# Mutating a minibinder against a Bacillota DUF4176 domain-containing protein

The surface this binder covers on its target, a DUF4176 domain-containing protein from Bacillota, centers on an exposed β-strand, with polar loops and an aromatic stretch of helix nearby. The binder has 72 residues and lays its third strand alongside that target strand.

Target sequence: MENKILPLGSVVTLKGGDDTELMIISRGSTIEELDNHNGKRMVYYDYGSVVIPNGMQSPDTVFFFNRENVKSVLFEGYRNDAEVHFTNHYDSWVQASTVPKGKI

Starting binder: MEDMTLDEMVQVAKERKEAELRELGIPYDVNVYDSPKDPNKKIIFFDLYPPEDLEDLIYLEGQVIIVVKFDN

Computed backbone of the complex, before any changes:
């Protein structure tokens, strides 16, 4: 299997985690971190997620990780034509980017 | 000495990103959220509506998230 980006709504668990079930709500999100000492850090993550059944209670409850962090896929989300287009092109889009991949 | 507050840092970061997106011609919505567990942290959340021919990753998912932390 190629490690293809999962569709929105997929449910996964993480390697080294406590088997918390996470629903994917974003792919390729850019995170910019700023502090009051002019510190800047910009990275992307393959996935943003929320805990089932909690959902997104605030942006702080979104957990970011990458494809290599996924232990198990419990459910694959809905695929329409637009989602298939996104997942077929995601790798080429991230390869073209200058934003480095974040690490957890 | 004139130190920025957390709200001032958020406004500067928000306006700077807005200017960048307008220069690129990318329509967006923006919201600022508090961080319930950290009163010295706010999150600026941009929802983007980029043209289909844009290849830069920063705009791939249609979201940009800016985490602003204030160190006391």
């Amino acid at each position: 299997m190629e490690n293809k980006i999962l569709p929105l709504g997929s449910v996964v668990t993480l390697k080294g985690g406590d088997d918390t079930e996470l629903m994917i709500i974003s792919r390729g999100s850019t995170i910019e971190e700023l502090d009051n000492h002019n510190g800047k850090r910009m990275v992307y993550y393959d996935y943003g997620s929320v805990v089932i059944p909690n959902g997104m209670q605030s942006p702080d409850t979104v957990f970011f990780f990458n494809r290599e962090n996924v232990k198990s896929v419990l459910f694959e989300g809905y695929r329409n034509d637009a989602e298939v287009h996104f997942t077929n092109h995601y790798d080429s889009w991230v390869q073209a980017s200058t934003v480095p991949k974040g690490k957890i | 000495m004139e130190d920025m507050t957390l709200d001032e840092m958020v406004q500067v970061a928000k306006e700077r990103k807005e200017a960048e997106l307008r220069e690129l011609g990318i329509p967006y919505d923006v919201n600022v959220y508090d961080s319930p567990k950290d009163p010295n942290k706010k999150i600026i959340f941009f929802d983007l509506y980029p043209p289909e021919d844009l290849e830069d990753l920063i705009y791939l998912e249609g979201q940009v998230i800016i985490v602003v932390k204030f160190d006391n």

Every structure and outcome here is a computed prediction, and none comes from an experiment. Each design is compared with the parent sequence, meaning the best binder up to that point. Mutations always refer to the binder.

## I65L

Following I65L, the binder is predicted to bind about as strongly as before. In the third strand, isoleucine rests against target I31 and F64 and makes backbone hydrogen bonds with target T30 and E32. Leucine keeps all of this except the T30 bond, so a similar hydrophobic side chain seems to serve. The parent sequence keeps I65.

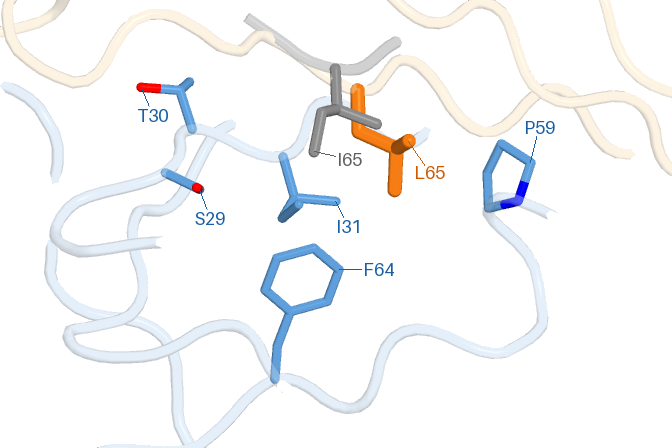
I65L beside target I31 and F64, with the old side chain in gray, the new one in orange and target residues in blue. Each close-up shows one of several predicted models, with close polar atoms joined by dashes; a bond that most other predictions lack is treated as absent in the text.

## L57P

Our calculations indicate that L57P is roughly neutral toward complex formation. This loop leucine only grazes target W93, V94 and S97, whereas proline settles against target A96 and S97. Elsewhere, a salt bridge to target R27 and a backbone bond to target N36 disappear, perhaps offsetting the closer fit. L57 stays.

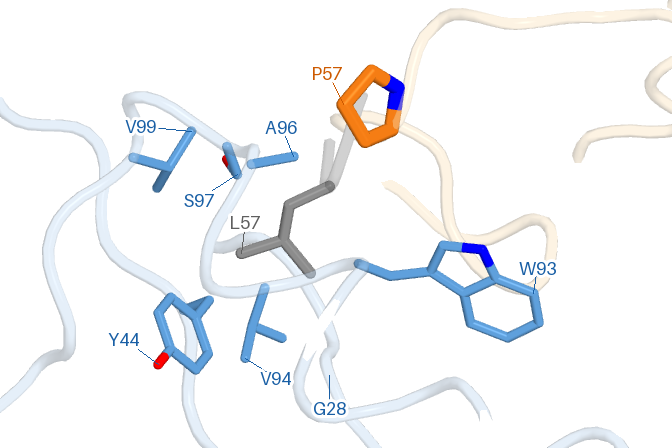
L57P with target W93, V94, A96 and S97.

## E61P

If E61P is introduced, binding is expected to improve greatly. The loop glutamate lies against target S26 and R27, forming a salt bridge with R27 and a hydrogen bond to its backbone. Proline trades these for the target's aromatic F86, Y90 and W93, while binder L60 leaves W93 and gains target Y44, V94 and S97.

Proline rings stack well on aromatic faces and restrict the backbone. Covering this nonpolar patch is probably worth more than a charge pair that competes with water. E61P enters the parent sequence.

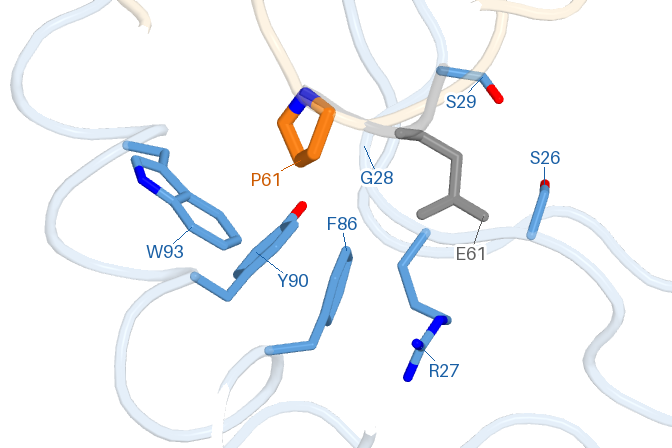
E61P with target R27, F86, Y90 and W93.

## G62L/K69D

Following G62L/K69D, predicted binding is much weaker. Binder G62 makes backbone hydrogen bonds with target R27 and G28, but leucine loses them and merely brushes target F86. The surrounding loop rearranges, and binder L60 leaves target Y44 and V94. In the third strand, D69 keeps the backbone bond to target L34.

Glycine allows backbone angles that leucine resists, making G62L the likelier cause, though added negative charge beside an acidic strand could also hurt. Neither mutation is kept.

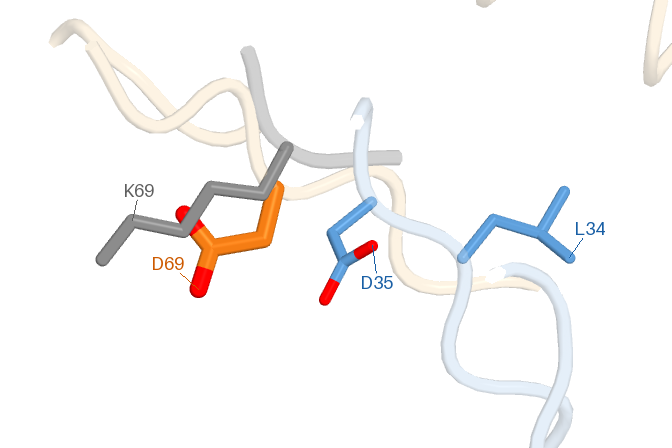
K69D beside target L34 and D35.

## F70K

Our calculations indicate that F70K disfavors complex formation. Just past the third strand, phenylalanine lies against target N36. Lysine forms a salt bridge with target D35 and bonds to N36 through its backbone, but the binder shifts. Binder R16 replaces K17 as the partner of target E32, and binder L60 loses target Y44 and V94. The new charge pairs apparently do not repay that disturbance, and F70 stays.

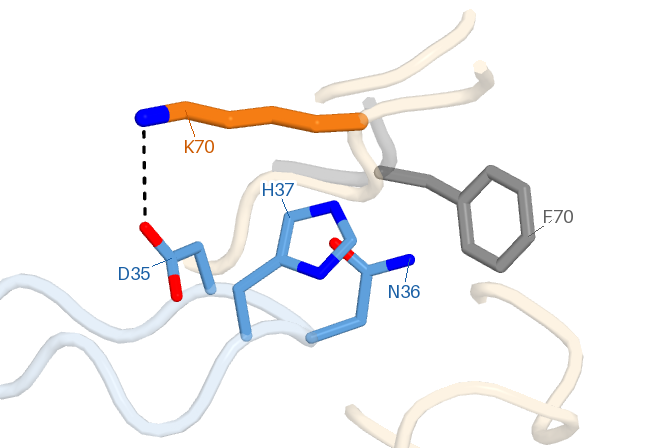
F70K near target D35, N36 and H37, with the old binder laid onto the new pose.

## S35H/F70N

If S35H/F70N is introduced, binding is expected to weaken sharply. In the parent sequence, loop residue S35 hydrogen-bonds to target D60, and binder F70 covers target N36. The mutant cannot be placed reliably on the target, so its contacts are unknown. Histidine may be too bulky for the serine's spot, and asparagine lacks the broad ring, but their effects cannot be separated. Both are dropped.

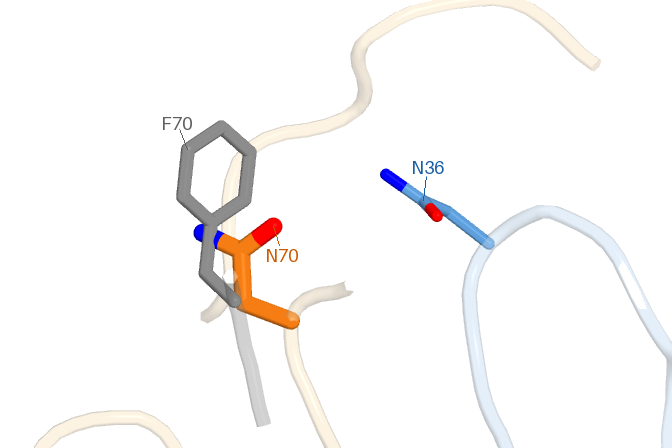
F70N with target N36.

## K69Y

Following K69Y, modelled binding is about as strong as before. Tyrosine keeps the backbone bond to target L34, adds one to target N36 and leans on target E33 and D35, while binder V67 loses its contact with E33. This strand position seems to work mainly through its backbone. K69 is retained.

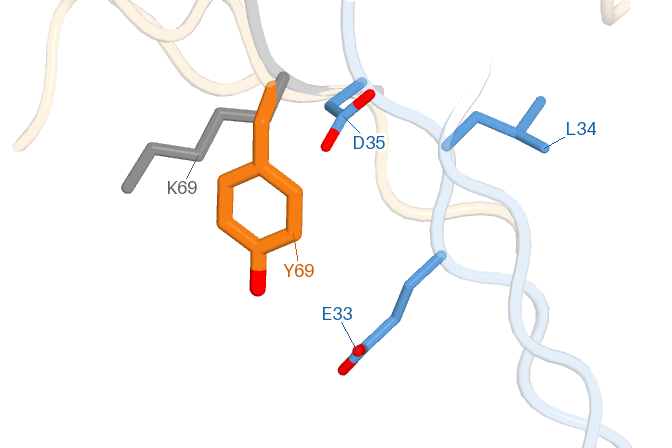
K69Y alongside target E33, L34 and D35.

## M9Q/L54V

Our calculations indicate that M9Q/L54V makes complex formation less favorable. M9, in the binder's first helix, rests on target D35 and N36, and glutamine replaces that packing with a hydrogen bond to the D35 backbone. Binder loop residue L54 touches target W93 and hydrogen-bonds to it through the backbone, whereas valine makes no lasting contact. Either loss could explain the decline, and the pair is left out.

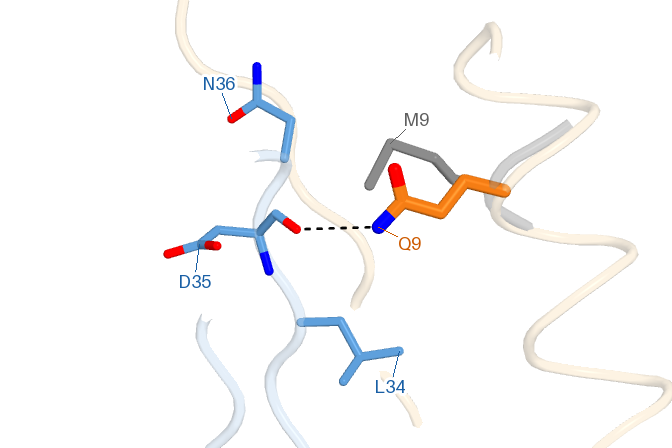
M9Q near target L34, D35 and N36.

## P36L/D71L

If P36L/D71L is introduced, predicted binding improves. Binder P36 hardly reaches target D60, but leucine lies against target S58 and makes a backbone hydrogen bond to D60, plausibly using the amide hydrogen that proline lacks. In the binder's tail, D71 sits near the like charge of target D35. Leucine removes that pairing, contacts target D35 and H37, and keeps the backbone bond to target N36.

Both changes make chemical sense, though neither is tested alone. They join E61P in the parent sequence.

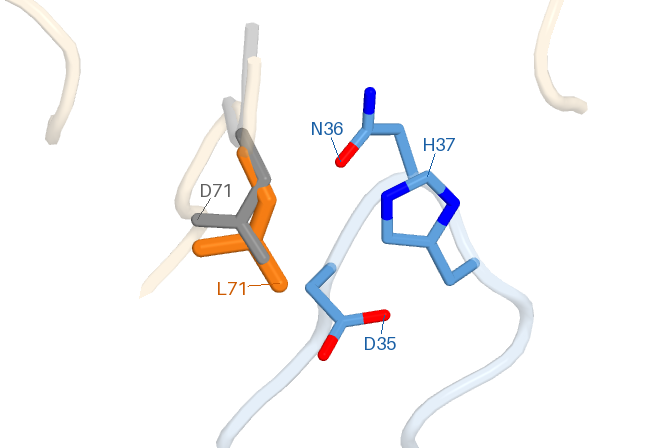
D71L beside target D35, N36 and H37.

## P61F

Following P61F, the binder is predicted to bind more weakly. Phenylalanine keeps proline's contacts with target F86, Y90 and W93 and also reaches target G28 and V94. Binder I58 gains target V99, but binder L60 loses target Y44, V94 and S97. The larger ring seems to make room for itself at its neighbor's expense, so P61 stays.

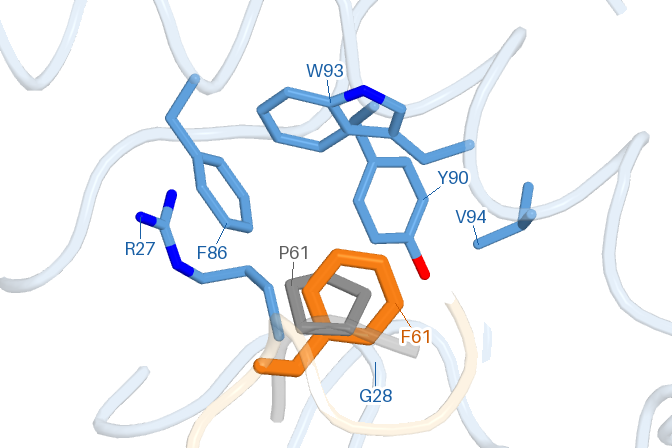
P61F among target F86, Y90, W93 and V94.

## V68Y

Our calculations indicate that V68Y has little effect on complex formation. This third-strand valine only skims target L34. Tyrosine spreads over target L34, D35 and N36 and hydrogen-bonds to the D35 backbone, but binder M9 loses its contact with D35. The two binder side chains may be competing for the same surface. V68 remains.

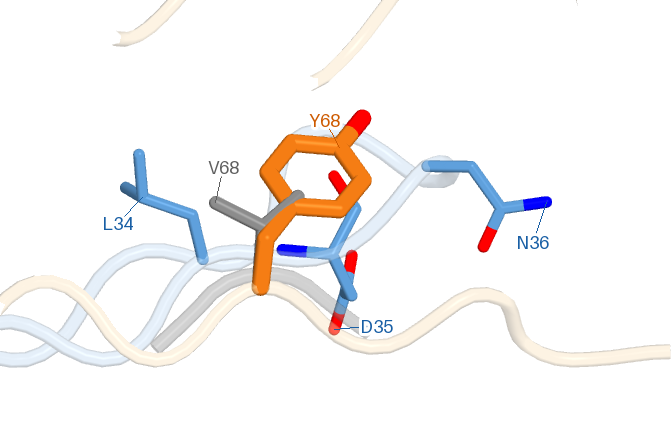
V68Y with target L34, D35 and N36.

## E55M

If E55M is introduced, binding is expected to stay about the same. The loop glutamate has no persistent partner, while methionine reaches target W93. Binder P61 already contacts that ring in the parent sequence, so further coverage may add little. The mutation is not carried forward.

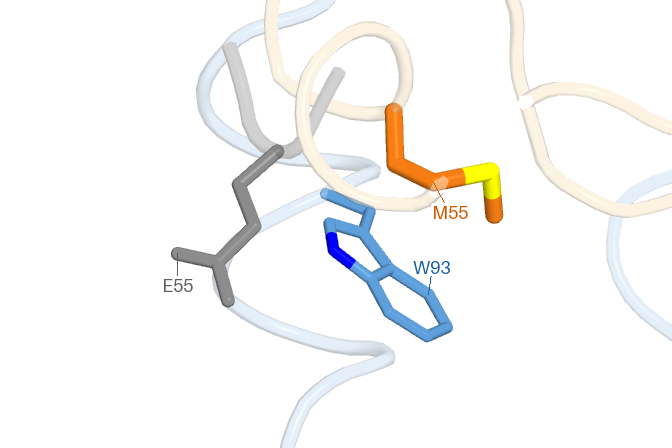
E55M near target W93, with the old binder laid onto the new pose.

## S35A/K41R

Following S35A/K41R, predicted binding is far weaker, and no dependable bound arrangement emerges. Alanine lacks the hydroxyl with which binder S35 can bond to target D60. K41, in the binder's second strand, has only a marginal contact with D60, and arginine preserves its charge. Since both designs that replace S35 fare so poorly, the serine is the stronger suspect, although each carries another mutation. The parent sequence is unchanged.

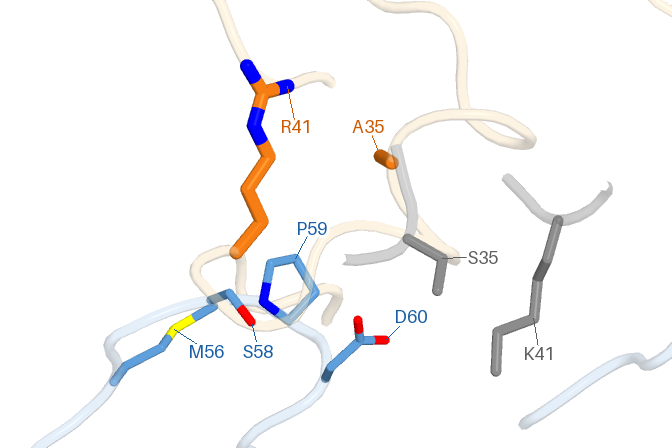
S35A/K41R near target S58, P59 and D60, with the variant laid onto the earlier design's pose.

## L71I

Our calculations indicate that L71I is essentially neutral toward complex formation. Like leucine, isoleucine sits against target D35 and H37 with a backbone bond to target N36, and it adds another to H37. Either uncharged, branched side chain appears to suit the tail. L71 stays.

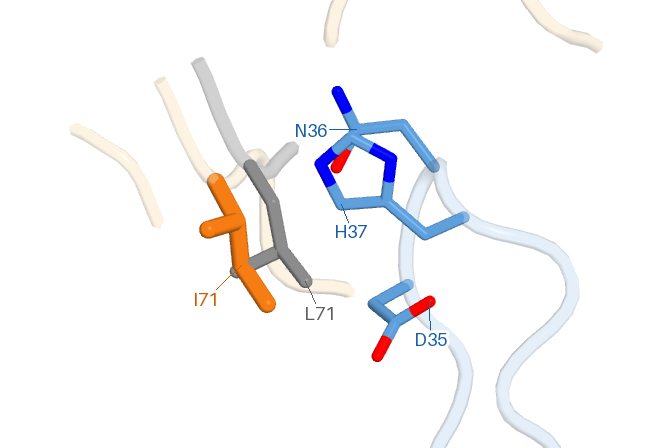
L71I beside target D35, N36 and H37.

## I43L

If I43L is introduced, computed binding hardly changes. Isoleucine in the second strand contacts target P59, whereas leucine only grazes target D60, and binder Q63 loses a hydrogen bond to target S29. The contacts do not explain why these losses cost so little. I43 is kept.

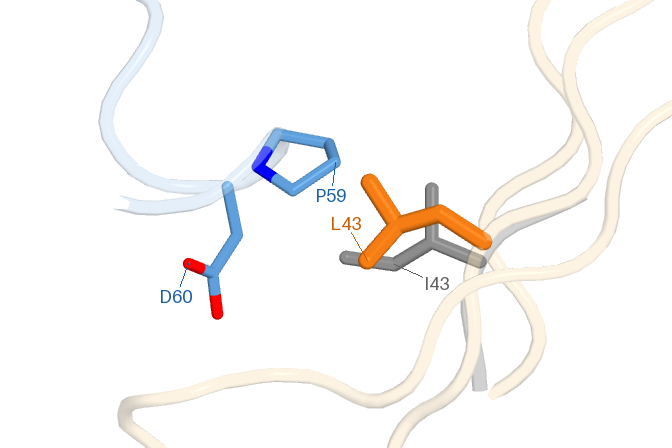
I43L with target P59 and D60.

## A13S/F70D

Following A13S/F70D, the binder is predicted to hold the target more weakly. In the first helix, serine stays as marginal to target L34 as alanine is. Aspartate exchanges the phenylalanine's packing on target N36 for a hydrogen bond, while binder I66 loses target L34 and binder K69 loses its backbone bond to N36. Loss of the ring is a plausible cause, consistent with F70K, but A13S may contribute. Neither is adopted.

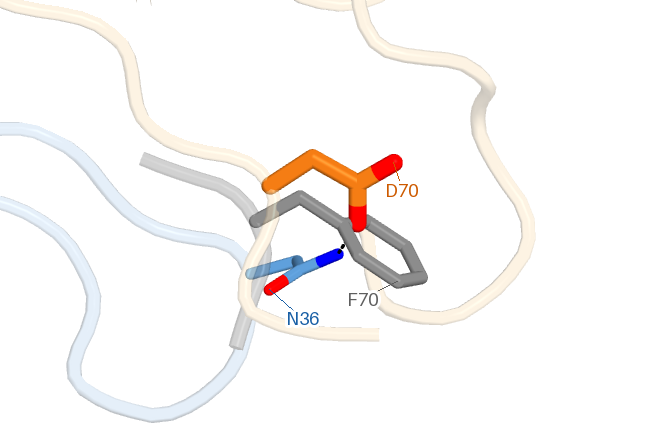
F70D next to target N36.

## A13V/F70S

Our calculations indicate that A13V/F70S strongly disfavors complex formation. Valine makes fuller contact with target L34 than alanine does, but serine scarcely reaches target N36, which phenylalanine covers. The missing ring again looks costly, although these contacts do not explain why the drop is so large, and extra bulk in the helix could play a part. Both mutations are set aside.

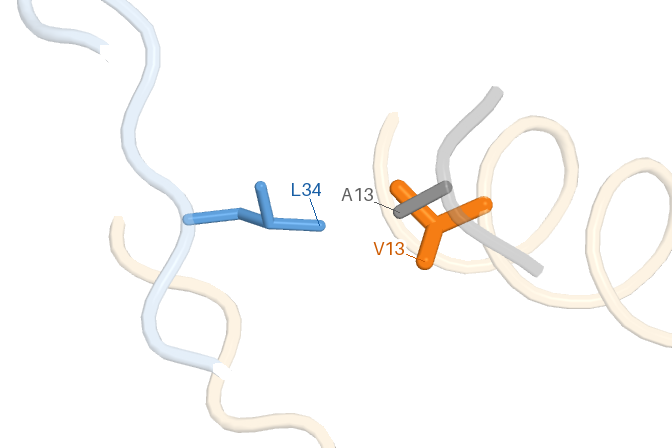
A13V next to target L34.

## E2R/K69R

If E2R/K69R is introduced, binding is expected to remain much the same. Near the binder's N-terminus, E2 brushes target N36 and H37, and arginine finds no steady partner. Binder R69 preserves the backbone bonds to target L34 and N36, again suggesting that the main chain matters most there. The parent sequence stands.

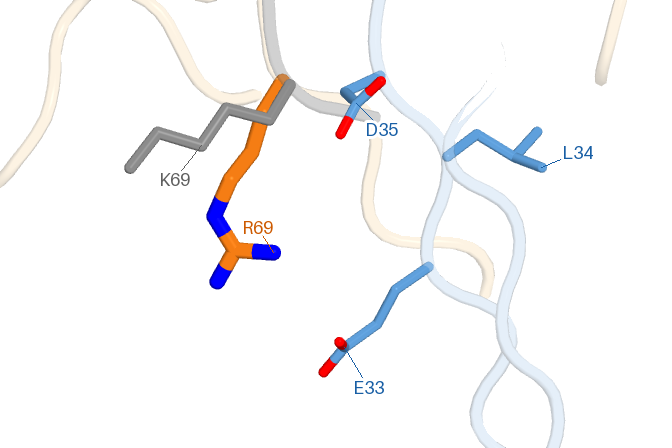
K69R alongside target E33, L34 and D35.

## P36L/E61P/D71L and what this target wants

The best design overall carries P36L/E61P/D71L. It is predicted to bind far better than the starting binder, and its interface is modelled with confidence.

Final binder: MEDMTLDEMVQVAKERKEAELRELGIPYDVNVYDSLKDPNKKIIFFDLYPPEDLEDLIYLPGQVIIVVKFLN

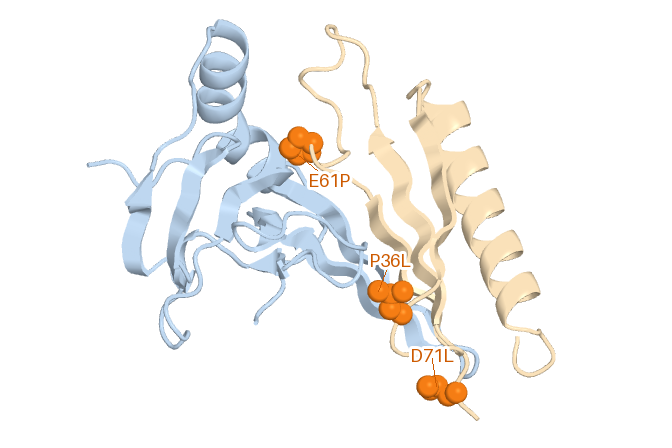
The whole final complex, with the target in pale blue, the binder in pale orange and the P36L/E61P/D71L side chains as orange spheres.

The predictions favor a binder that pairs its backbone with the target from R27 to N36, using binder G62, Q63, I65, V67 and K69. Side chains along this stretch have some latitude: leucine serves at 65, and tyrosine or arginine at 69. At the target's aromatic patch, they favor a compact proline at binder 61, with L60 free to reach target Y44 and V94. Glutamate and phenylalanine at 61 both do less well, and glycine is the safer choice at 62.

At the target's D35 to H37 stretch, the predictions favor phenylalanine at binder 70 over the polar or charged replacements tried. Evidence from paired mutations also supports an aliphatic residue over aspartate at binder 71, serine and leucine at binder 35 and 36 facing target D60, and keeping binder M9 and L54. Avoid pursuing extra contacts that displace a neighbor's packing, since those trades tend to leave predicted binding unchanged or weaker.